# Nanobody swaps against an HNH domain-containing protein

The target is an HNH domain-containing protein from Gammaproteobacteria: MKLPDKPTRCQLCSRAGCELTKHHLFPRATHRSQSIRKQTSREQRVTSIAWLCRPCHSAIHRFISEKQMARHYHSVEQLRQHEEVIRFCQWIADKPPGFQPKF

The starting nanobody, numbered sequentially along its chain: QVQLVESGGGLVQAGGSLRLSCAASGFTLEDMDAYWYRQAPGKEREWVAAIESGGGSTRYADSVKGRFTISRDNAKNTVYLQMNSLKPEDTAVYYCNVSRFLPGREPEDYWGQGTQVTVSA

Co-folded model of the target and the binder:
Amino acid sequence: MKLPDKPTRCQLCSRAGCELTKHHLFPRATHRSQSIRKQTSREQRVTSIAWLCRPCHSAIHRFISEKQMARHYHSVEQLRQHEEVIRFCQWIADKPPGFQPKF
Amino acid sequence: QVQLVESGGGLVQAGGSLRLSCAASGFTLEDMDAYWYRQAPGKEREWVAAIESGGGSTRYADSVKGRFTISRDNAKNTVYLQMNSLKPEDTAVYYCNVSRFLPGREPEDYWGQGTQVTVSA
Repeated sequence: MKLPDKPTRCQLCSRAGCELTKHHLFPRATHRSQSIRKQTSREQRVTSIAWLCRPCHSAIHRFISEKQMARHYHSVEQLRQHEEVIRFCQWIADKPPGFQPKF
Repeated sequence: QVQLVESGGGLVQAGGSLRLSCAASGFTLEDMDAYWYRQAPGKEREWVAAIESGGGSTRYADSVKGRFTISRDNAKNTVYLQMNSLKPEDTAVYYCNVSRFLPGREPEDYWGQGTQVTVSA
């Protein structure tokens, strides 16, 4: 299976120079859900990833349940529409790439 | 009234040292991450150093690593930047920033007015 190429910037906050981690847009715990299986293929579920810096990766899991991610926030564009994600990304945009803020 | 004030800047010869202070009033620094930035004439503001709230983990830009040390004194509600082995390239206005993200409400983000550091050859 082919995964997206790793970008140079976080796909949520757009900061450069961050260590990026893989986020599964369909969280693995949701792959057994009948409603998710009806709407997606196995290939889609395992290859749909976003590359996020650690603060952004932690933030989306804090703000959005895995069930809600699979149903409503399974793309970068959808994640960017979440009210808390918008506020977080606006706040972190000018913070240093290696810093791990507490929240 | 909330206020963040930098001090300790000045003129120093290359190889010298300065200690900048950033004193907060009207709020408590202990719960906030603190940062130093600098801006040289005609250049964009760049990050220099950071210290996390709580345990005080520190990070530095590569250009200052090993020469600058950020610290905090929560009893004095103050953040410091010790600058050693100064170079002419360190000449800039230095800004203190303290910040905290608050889920569900507006983030806290305070900036000082800056203090000039000039390093002569």

All structures and binding effects here come from computer models, and none is an experimental observation.

## Step 1

The binder's Tyr35 (CDR1) rests against target Lys95, Pro96 and Phe99, Ser53 (CDR2) grazes Lys102, and Asp109 (CDR3) forms a salt bridge with Lys95 near target Asp94. What do Y35S, S53A and D109E do?

Prediction: The trio is deleterious. Ala53 and Glu109 keep the old contacts, but Ser35 has no steady partner, and binder Ser99 loses its hydrogen bonds to Trp91 and Lys95. The missing ring is the likeliest cause.

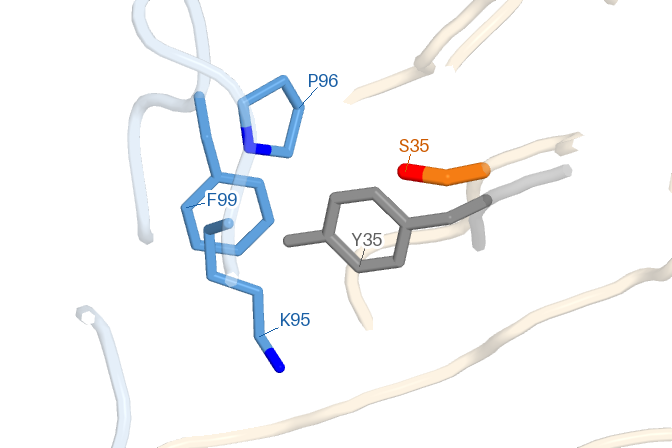
Y35S beside target Lys95, Pro96 and Phe99, with the old side chain gray, the new one orange and target residues blue. The close-ups each come from a single predicted structure, whose polar contacts are dashed; the text follows the consensus of the predictions, so the two can differ.

## Step 2

Binder Asp33 (CDR1) lies against target Phe99, while in CDR2 Ala50 brushes Pro96 and Ile51 has no steady contact. How do D33Y, A50Y and I51S fare?

Prediction: They bring a loss. Both tyrosines reach Phe99 and its neighbours, yet other contacts vanish, including binder Arg59's packing on Gly98. The added bulk may shift the fit.

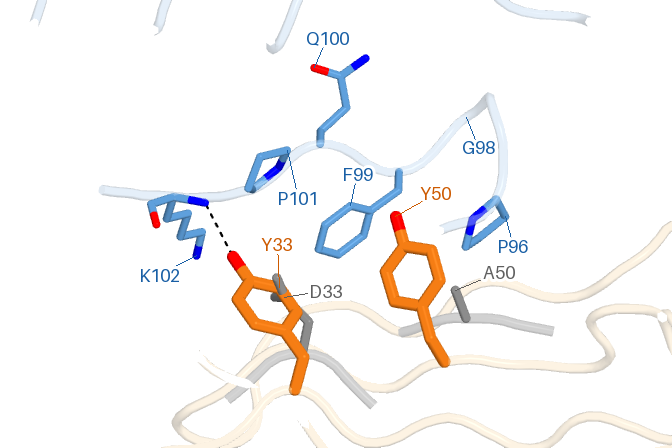
D33Y and A50Y along target Pro96 and Gly98 to Lys102.

## Step 3

Binder Asp109 pairs with target Lys95 but sits near the like-charged Asp94. What follows from D109F alone?

Prediction: The swap is very harmful, leaving no reliable binding pose. A bulky, nonpolar ring cannot form the salt bridge and probably suits this charged spot poorly.

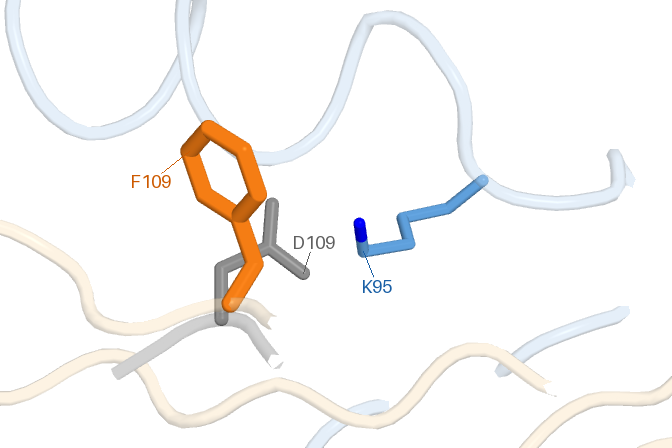
D109F near target Lys95.

## Step 4

Binder Phe101 (CDR3) nestles among target Phe63, Arg87, Phe88, Trp91 and Phe103. What if F101G joins D33Y and D109W, at the Phe99 and Lys95 contacts?

Prediction: The combination is severely damaging, and the model cannot place the binder confidently. Glycine would empty an aromatic pocket, though a ring at 109 could alone explain this, as step 3 suggests.

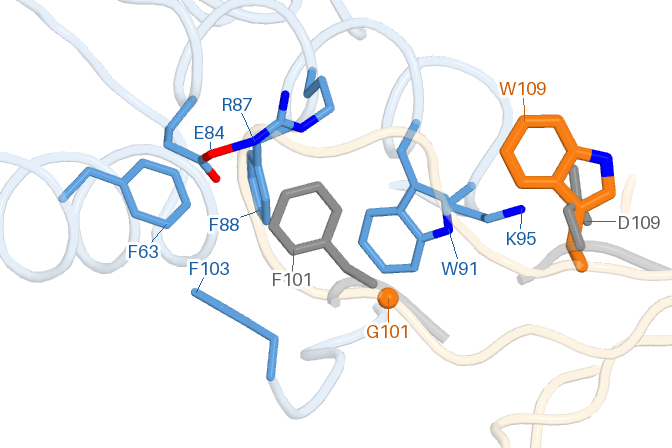
F101G and D109W laid onto the earlier pose, with target residues including Phe63, Trp91 and Lys95.

## Step 5

Binder Tyr35 covers target Lys95, Pro96 and Phe99, and the backbone of Gly104 (CDR3) hydrogen-bonds to Glu84. What comes of Y35D with G104S?

Prediction: A large loss results, with no dependable pose. Aspartate would put charge against nonpolar rings, and serine may restrict the loop. Either could be responsible.

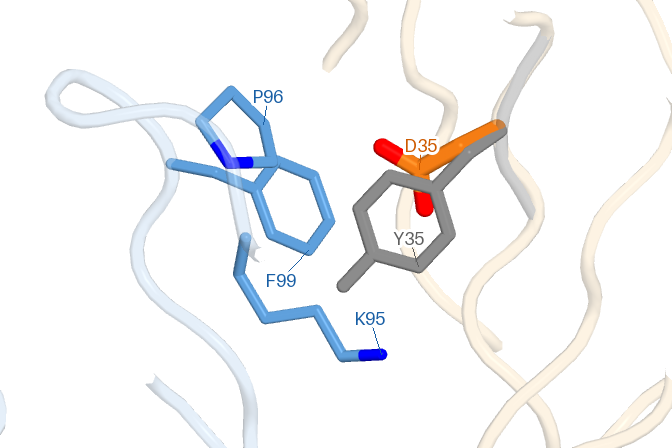
Y35D laid onto the earlier pose, beside target Lys95, Pro96 and Phe99.

## Step 6

Binder Pro103 (CDR3) only skims target Arg62, Phe63 and Glu84. What does P103I do?

Prediction: It is beneficial and enters the best design so far. Ile103 packs against the target's Phe63 and Phe103, so its branched, nonpolar side chain probably extends the hydrophobic cluster around binder Phe101.

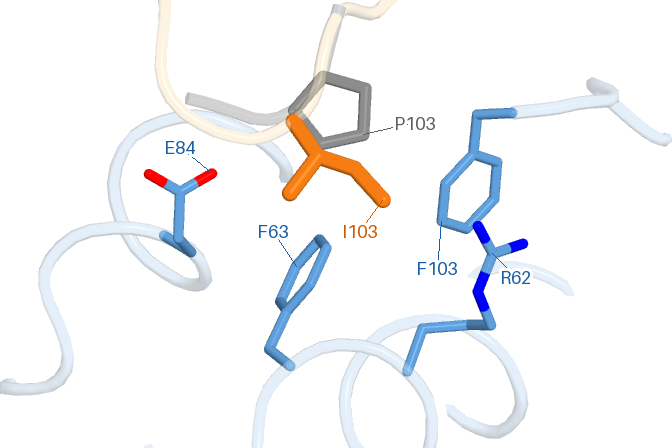
P103I among target Arg62, Phe63, Glu84 and Phe103.

## Step 7

Binder Asp33 touches target Phe99, Gly104 bonds to Glu84, and Arg105 (CDR3) grazes Arg87. How do D33W, G104R and R105D play out?

Prediction: They are strongly deleterious. Trp33 meets Phe99 and Gln100, and the contacts at 104 and 105 persist, while binder Arg59 stops packing on Gly98. These modest changes do not explain so large a loss.

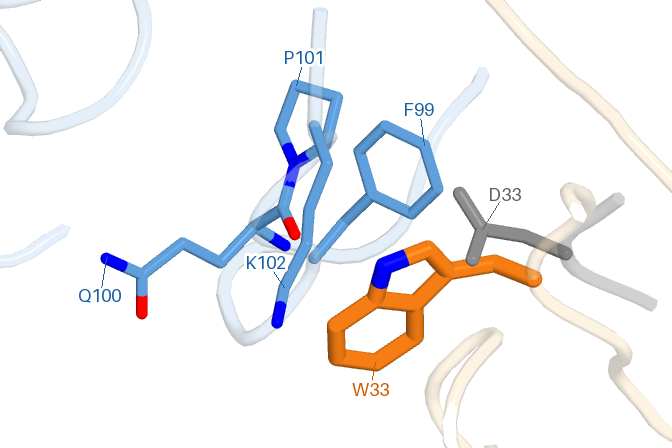
D33W beside target Phe99, Gln100, Pro101 and Lys102.

## Step 8

In the best design so far, binder Pro107 (CDR3) leans on target Arg87 and Trp91, and Asp109 only lightly touches Lys95. What about P107R with D109S?

Prediction: The pair is highly damaging, and no trustworthy pose emerges. Adding a positive charge and removing a negative one may be unfavorable so close to Arg87 and Lys95.

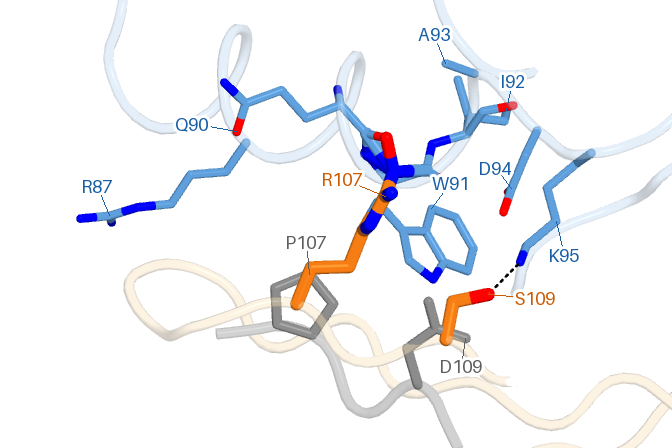
P107R and D109S along target Arg87 and Gln90 to Lys95.

## Step 9

Binder Ala34 (CDR1) has no steady contact, Ala50 brushes target Pro96, and Pro107 leans on Arg87 and Trp91. What do A34S, A50G and P107W yield?

Prediction: They yield a gain, and all three are kept. Trp107 spreads over Arg87, Gln90 and Trp91, and the backbones of binder Leu102 and Arg105 now hydrogen-bond to Arg87. Ser34 stays out of contact, Gly50 grazes Phe99, and binder Asp33 stops packing there. The broad indole ring plausibly contributes, but its share is not isolated.

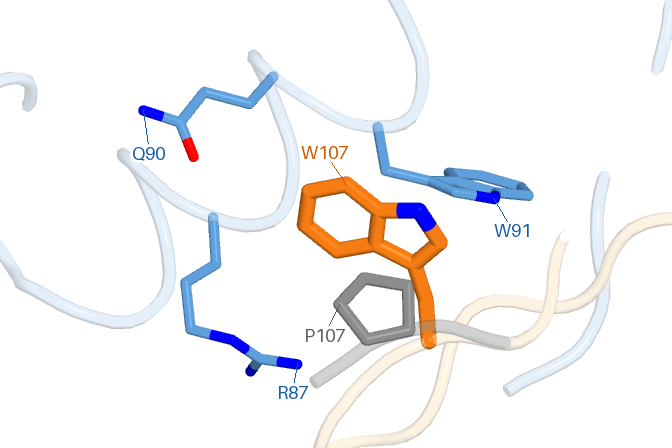
P107W beside target Arg87, Gln90 and Trp91.

## Step 10

Binder Gly50 grazes target Phe99, and Trp107 covers Arg87, Gln90 and Trp91. Where do G50A and W107S lead?

Prediction: Together they are harmful. Binder Ala50 and Asp33 pack on Phe99 as Arg59 leaves it, and Ser107 retains only Trp91. Reduced coverage of the target helix probably matters.

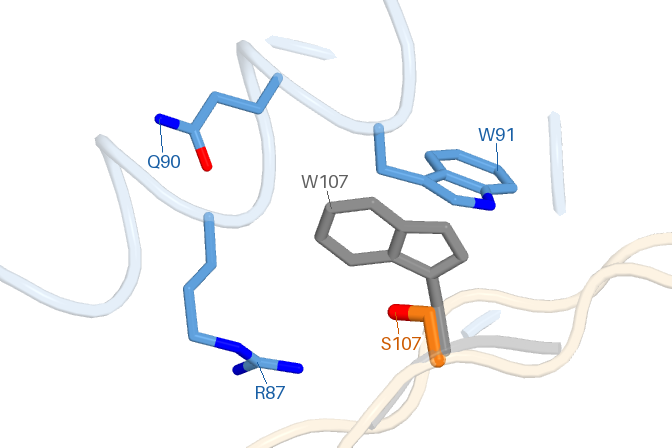
W107S near target Arg87, Gln90 and Trp91.

## Step 11

Binder Gly104 and Arg105 make backbone hydrogen bonds to target Glu84 and Arg87, respectively. What is the effect of G104R with R105S?

Prediction: The loss is large. Ser105 rests on Glu84 and Arg87, but both bonds disappear, and binder Glu52 and Arg59 stop packing on Phe99. The turn may depend on glycine's flexibility, although 104 is never changed alone.

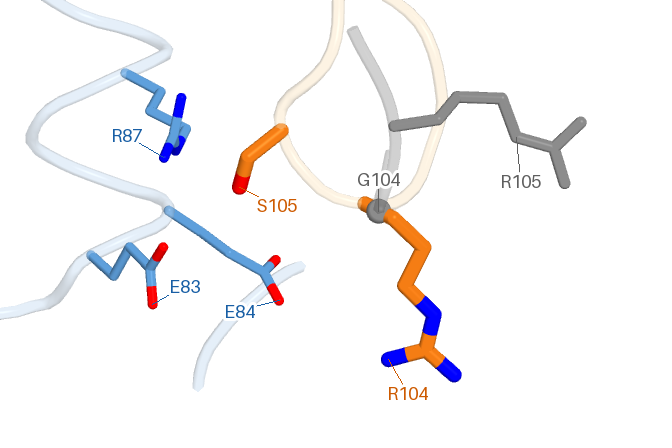
G104R and R105S near target Glu83, Glu84 and Arg87, with the old binder laid onto the new pose.

## Step 12

Binder Ser99 (CDR3) hydrogen-bonds to target Trp91 and Lys95, while Gly50 grazes the target's Phe99. What happens with G50F and S99W?

Prediction: They are very deleterious, and the binder's placement becomes uncertain. Large rings probably crowd one or both sites, and the serine hydroxyl is gone.

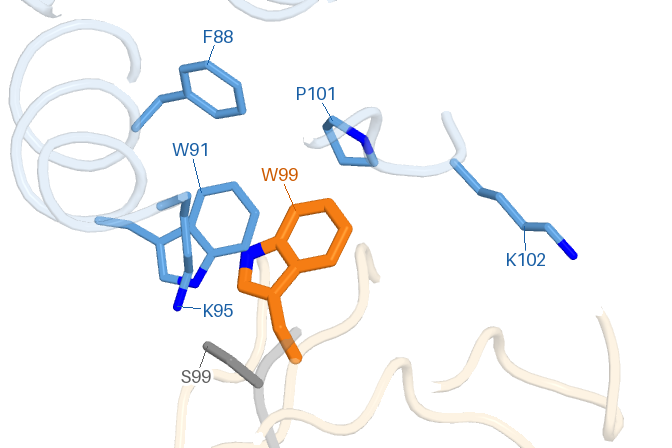
S99W among target Phe88, Trp91, Lys95, Pro101 and Lys102.

## Step 13

Binder Ser34 has no steady contact, and Trp107 covers target Arg87, Gln90 and Trp91. How does S34M fare alongside W107S?

Prediction: The pair is strongly harmful. Ser107 hardly reaches Arg87 and Trp91, binder Tyr35 leaves Lys95 and Pro96, and binder Tyr37 loses its bond to the Asp94 backbone. Met34 makes no steady contact but may disturb the neighbouring Tyr35, compounding the loss of the indole.

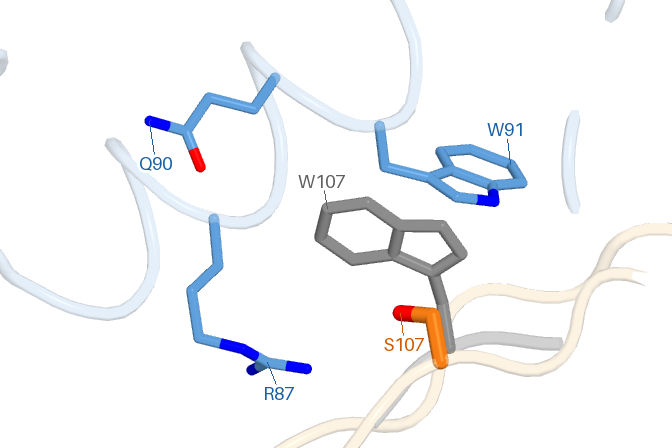
W107S near target Arg87, Gln90 and Trp91.

## Step 14

The hydroxyl of binder Ser99 bonds to target Trp91 and Lys95. What does S99N do by itself?

Prediction: It is markedly damaging. Asn99 only brushes those two residues, though binder Asp33 regains its contact with the target's Phe99. Polarity alone seems insufficient here, and serine's size and geometry probably matter.

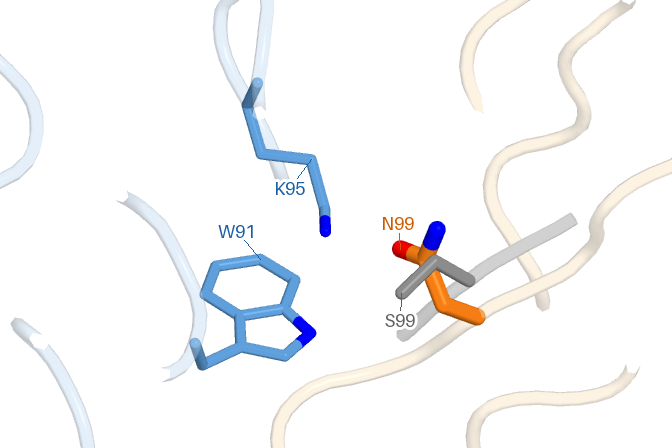
S99N beside target Trp91 and Lys95.

## Step 15

Binder Arg105 hydrogen-bonds to target Arg87 through its backbone. What is the result of R105L?

Prediction: The swap is deleterious. Leu105 keeps the bond, so the contacts offer no explanation. Arginine may help through longer-range attraction to target Glu84 or by supporting the loop.

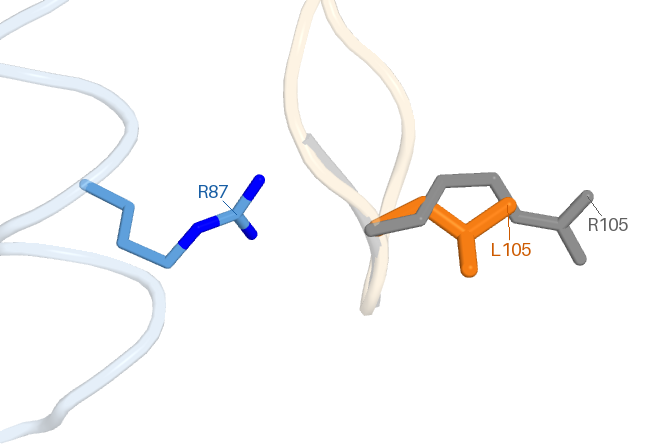
R105L beside target Arg87.

## Step 16

Binder Leu29 (CDR1) has no steady contact, and the backbone of Leu102 (CDR3) bonds to target Arg87. What do L29I and L102F bring?

Prediction: They are advantageous, and both are kept. Ile29 remains out of contact, Phe102 keeps the backbone bond, and binder Ser99 loses its bond to Lys95. The contacts do not account for the gain, which might reflect better support of the binder's loops.

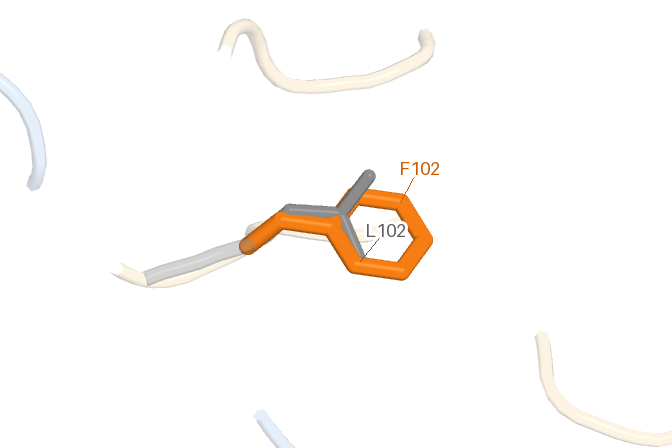
L102F, with no target residue close enough to be drawn.

## What the predictions favor

The best design overall carries L29I, A34S, A50G, L102F, P103I and P107W, with a confidently modelled interface and a large predicted gain over the start.

Final sequence: QVQLVESGGGLVQAGGSLRLSCAASGFTIEDMDSYWYRQAPGKEREWVAGIESGGGSTRYADSVKGRFTISRDNAKNTVYLQMNSLKPEDTAVYYCNVSRFFIGREWEDYWGQGTQVTVSA

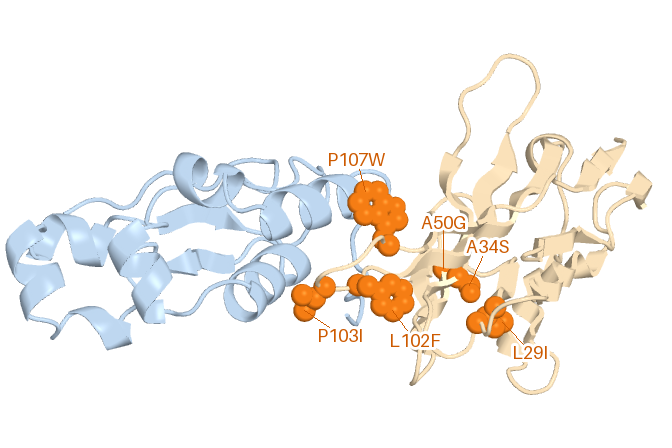
The final complex, with the target pale blue, the binder pale orange and side chains that differ from the start as orange spheres.

On the target's helical face and nearby Phe103, the predictions favor hydrophobic packing from CDR3: phenylalanine at binder 101 in the aromatic pocket, isoleucine at 103 against Phe63 and Phe103, and tryptophan at 107 across Arg87, Gln90 and Trp91. Backbone bonds from binder 102, 104 and 105 hold target Arg87 and Glu84, with glycine at 104 and arginine at 105 preferred. Binder 99 suits a small serine bonded to Trp91, and 109 an aspartate facing Lys95.

Along the target loop from Asp94 to Gln100, the favored designs keep binder Tyr35 and Trp47 against Pro96 and Phe99, while Tyr37, Glu52 and Arg59 bond to the target backbone.

The predictions argue most directly against asparagine at binder 99, leucine at 105 and phenylalanine at 109. Combined swaps also caution against bulk at 33, 34, 50 and 104, and against removing the rings at 35, 101 or 107.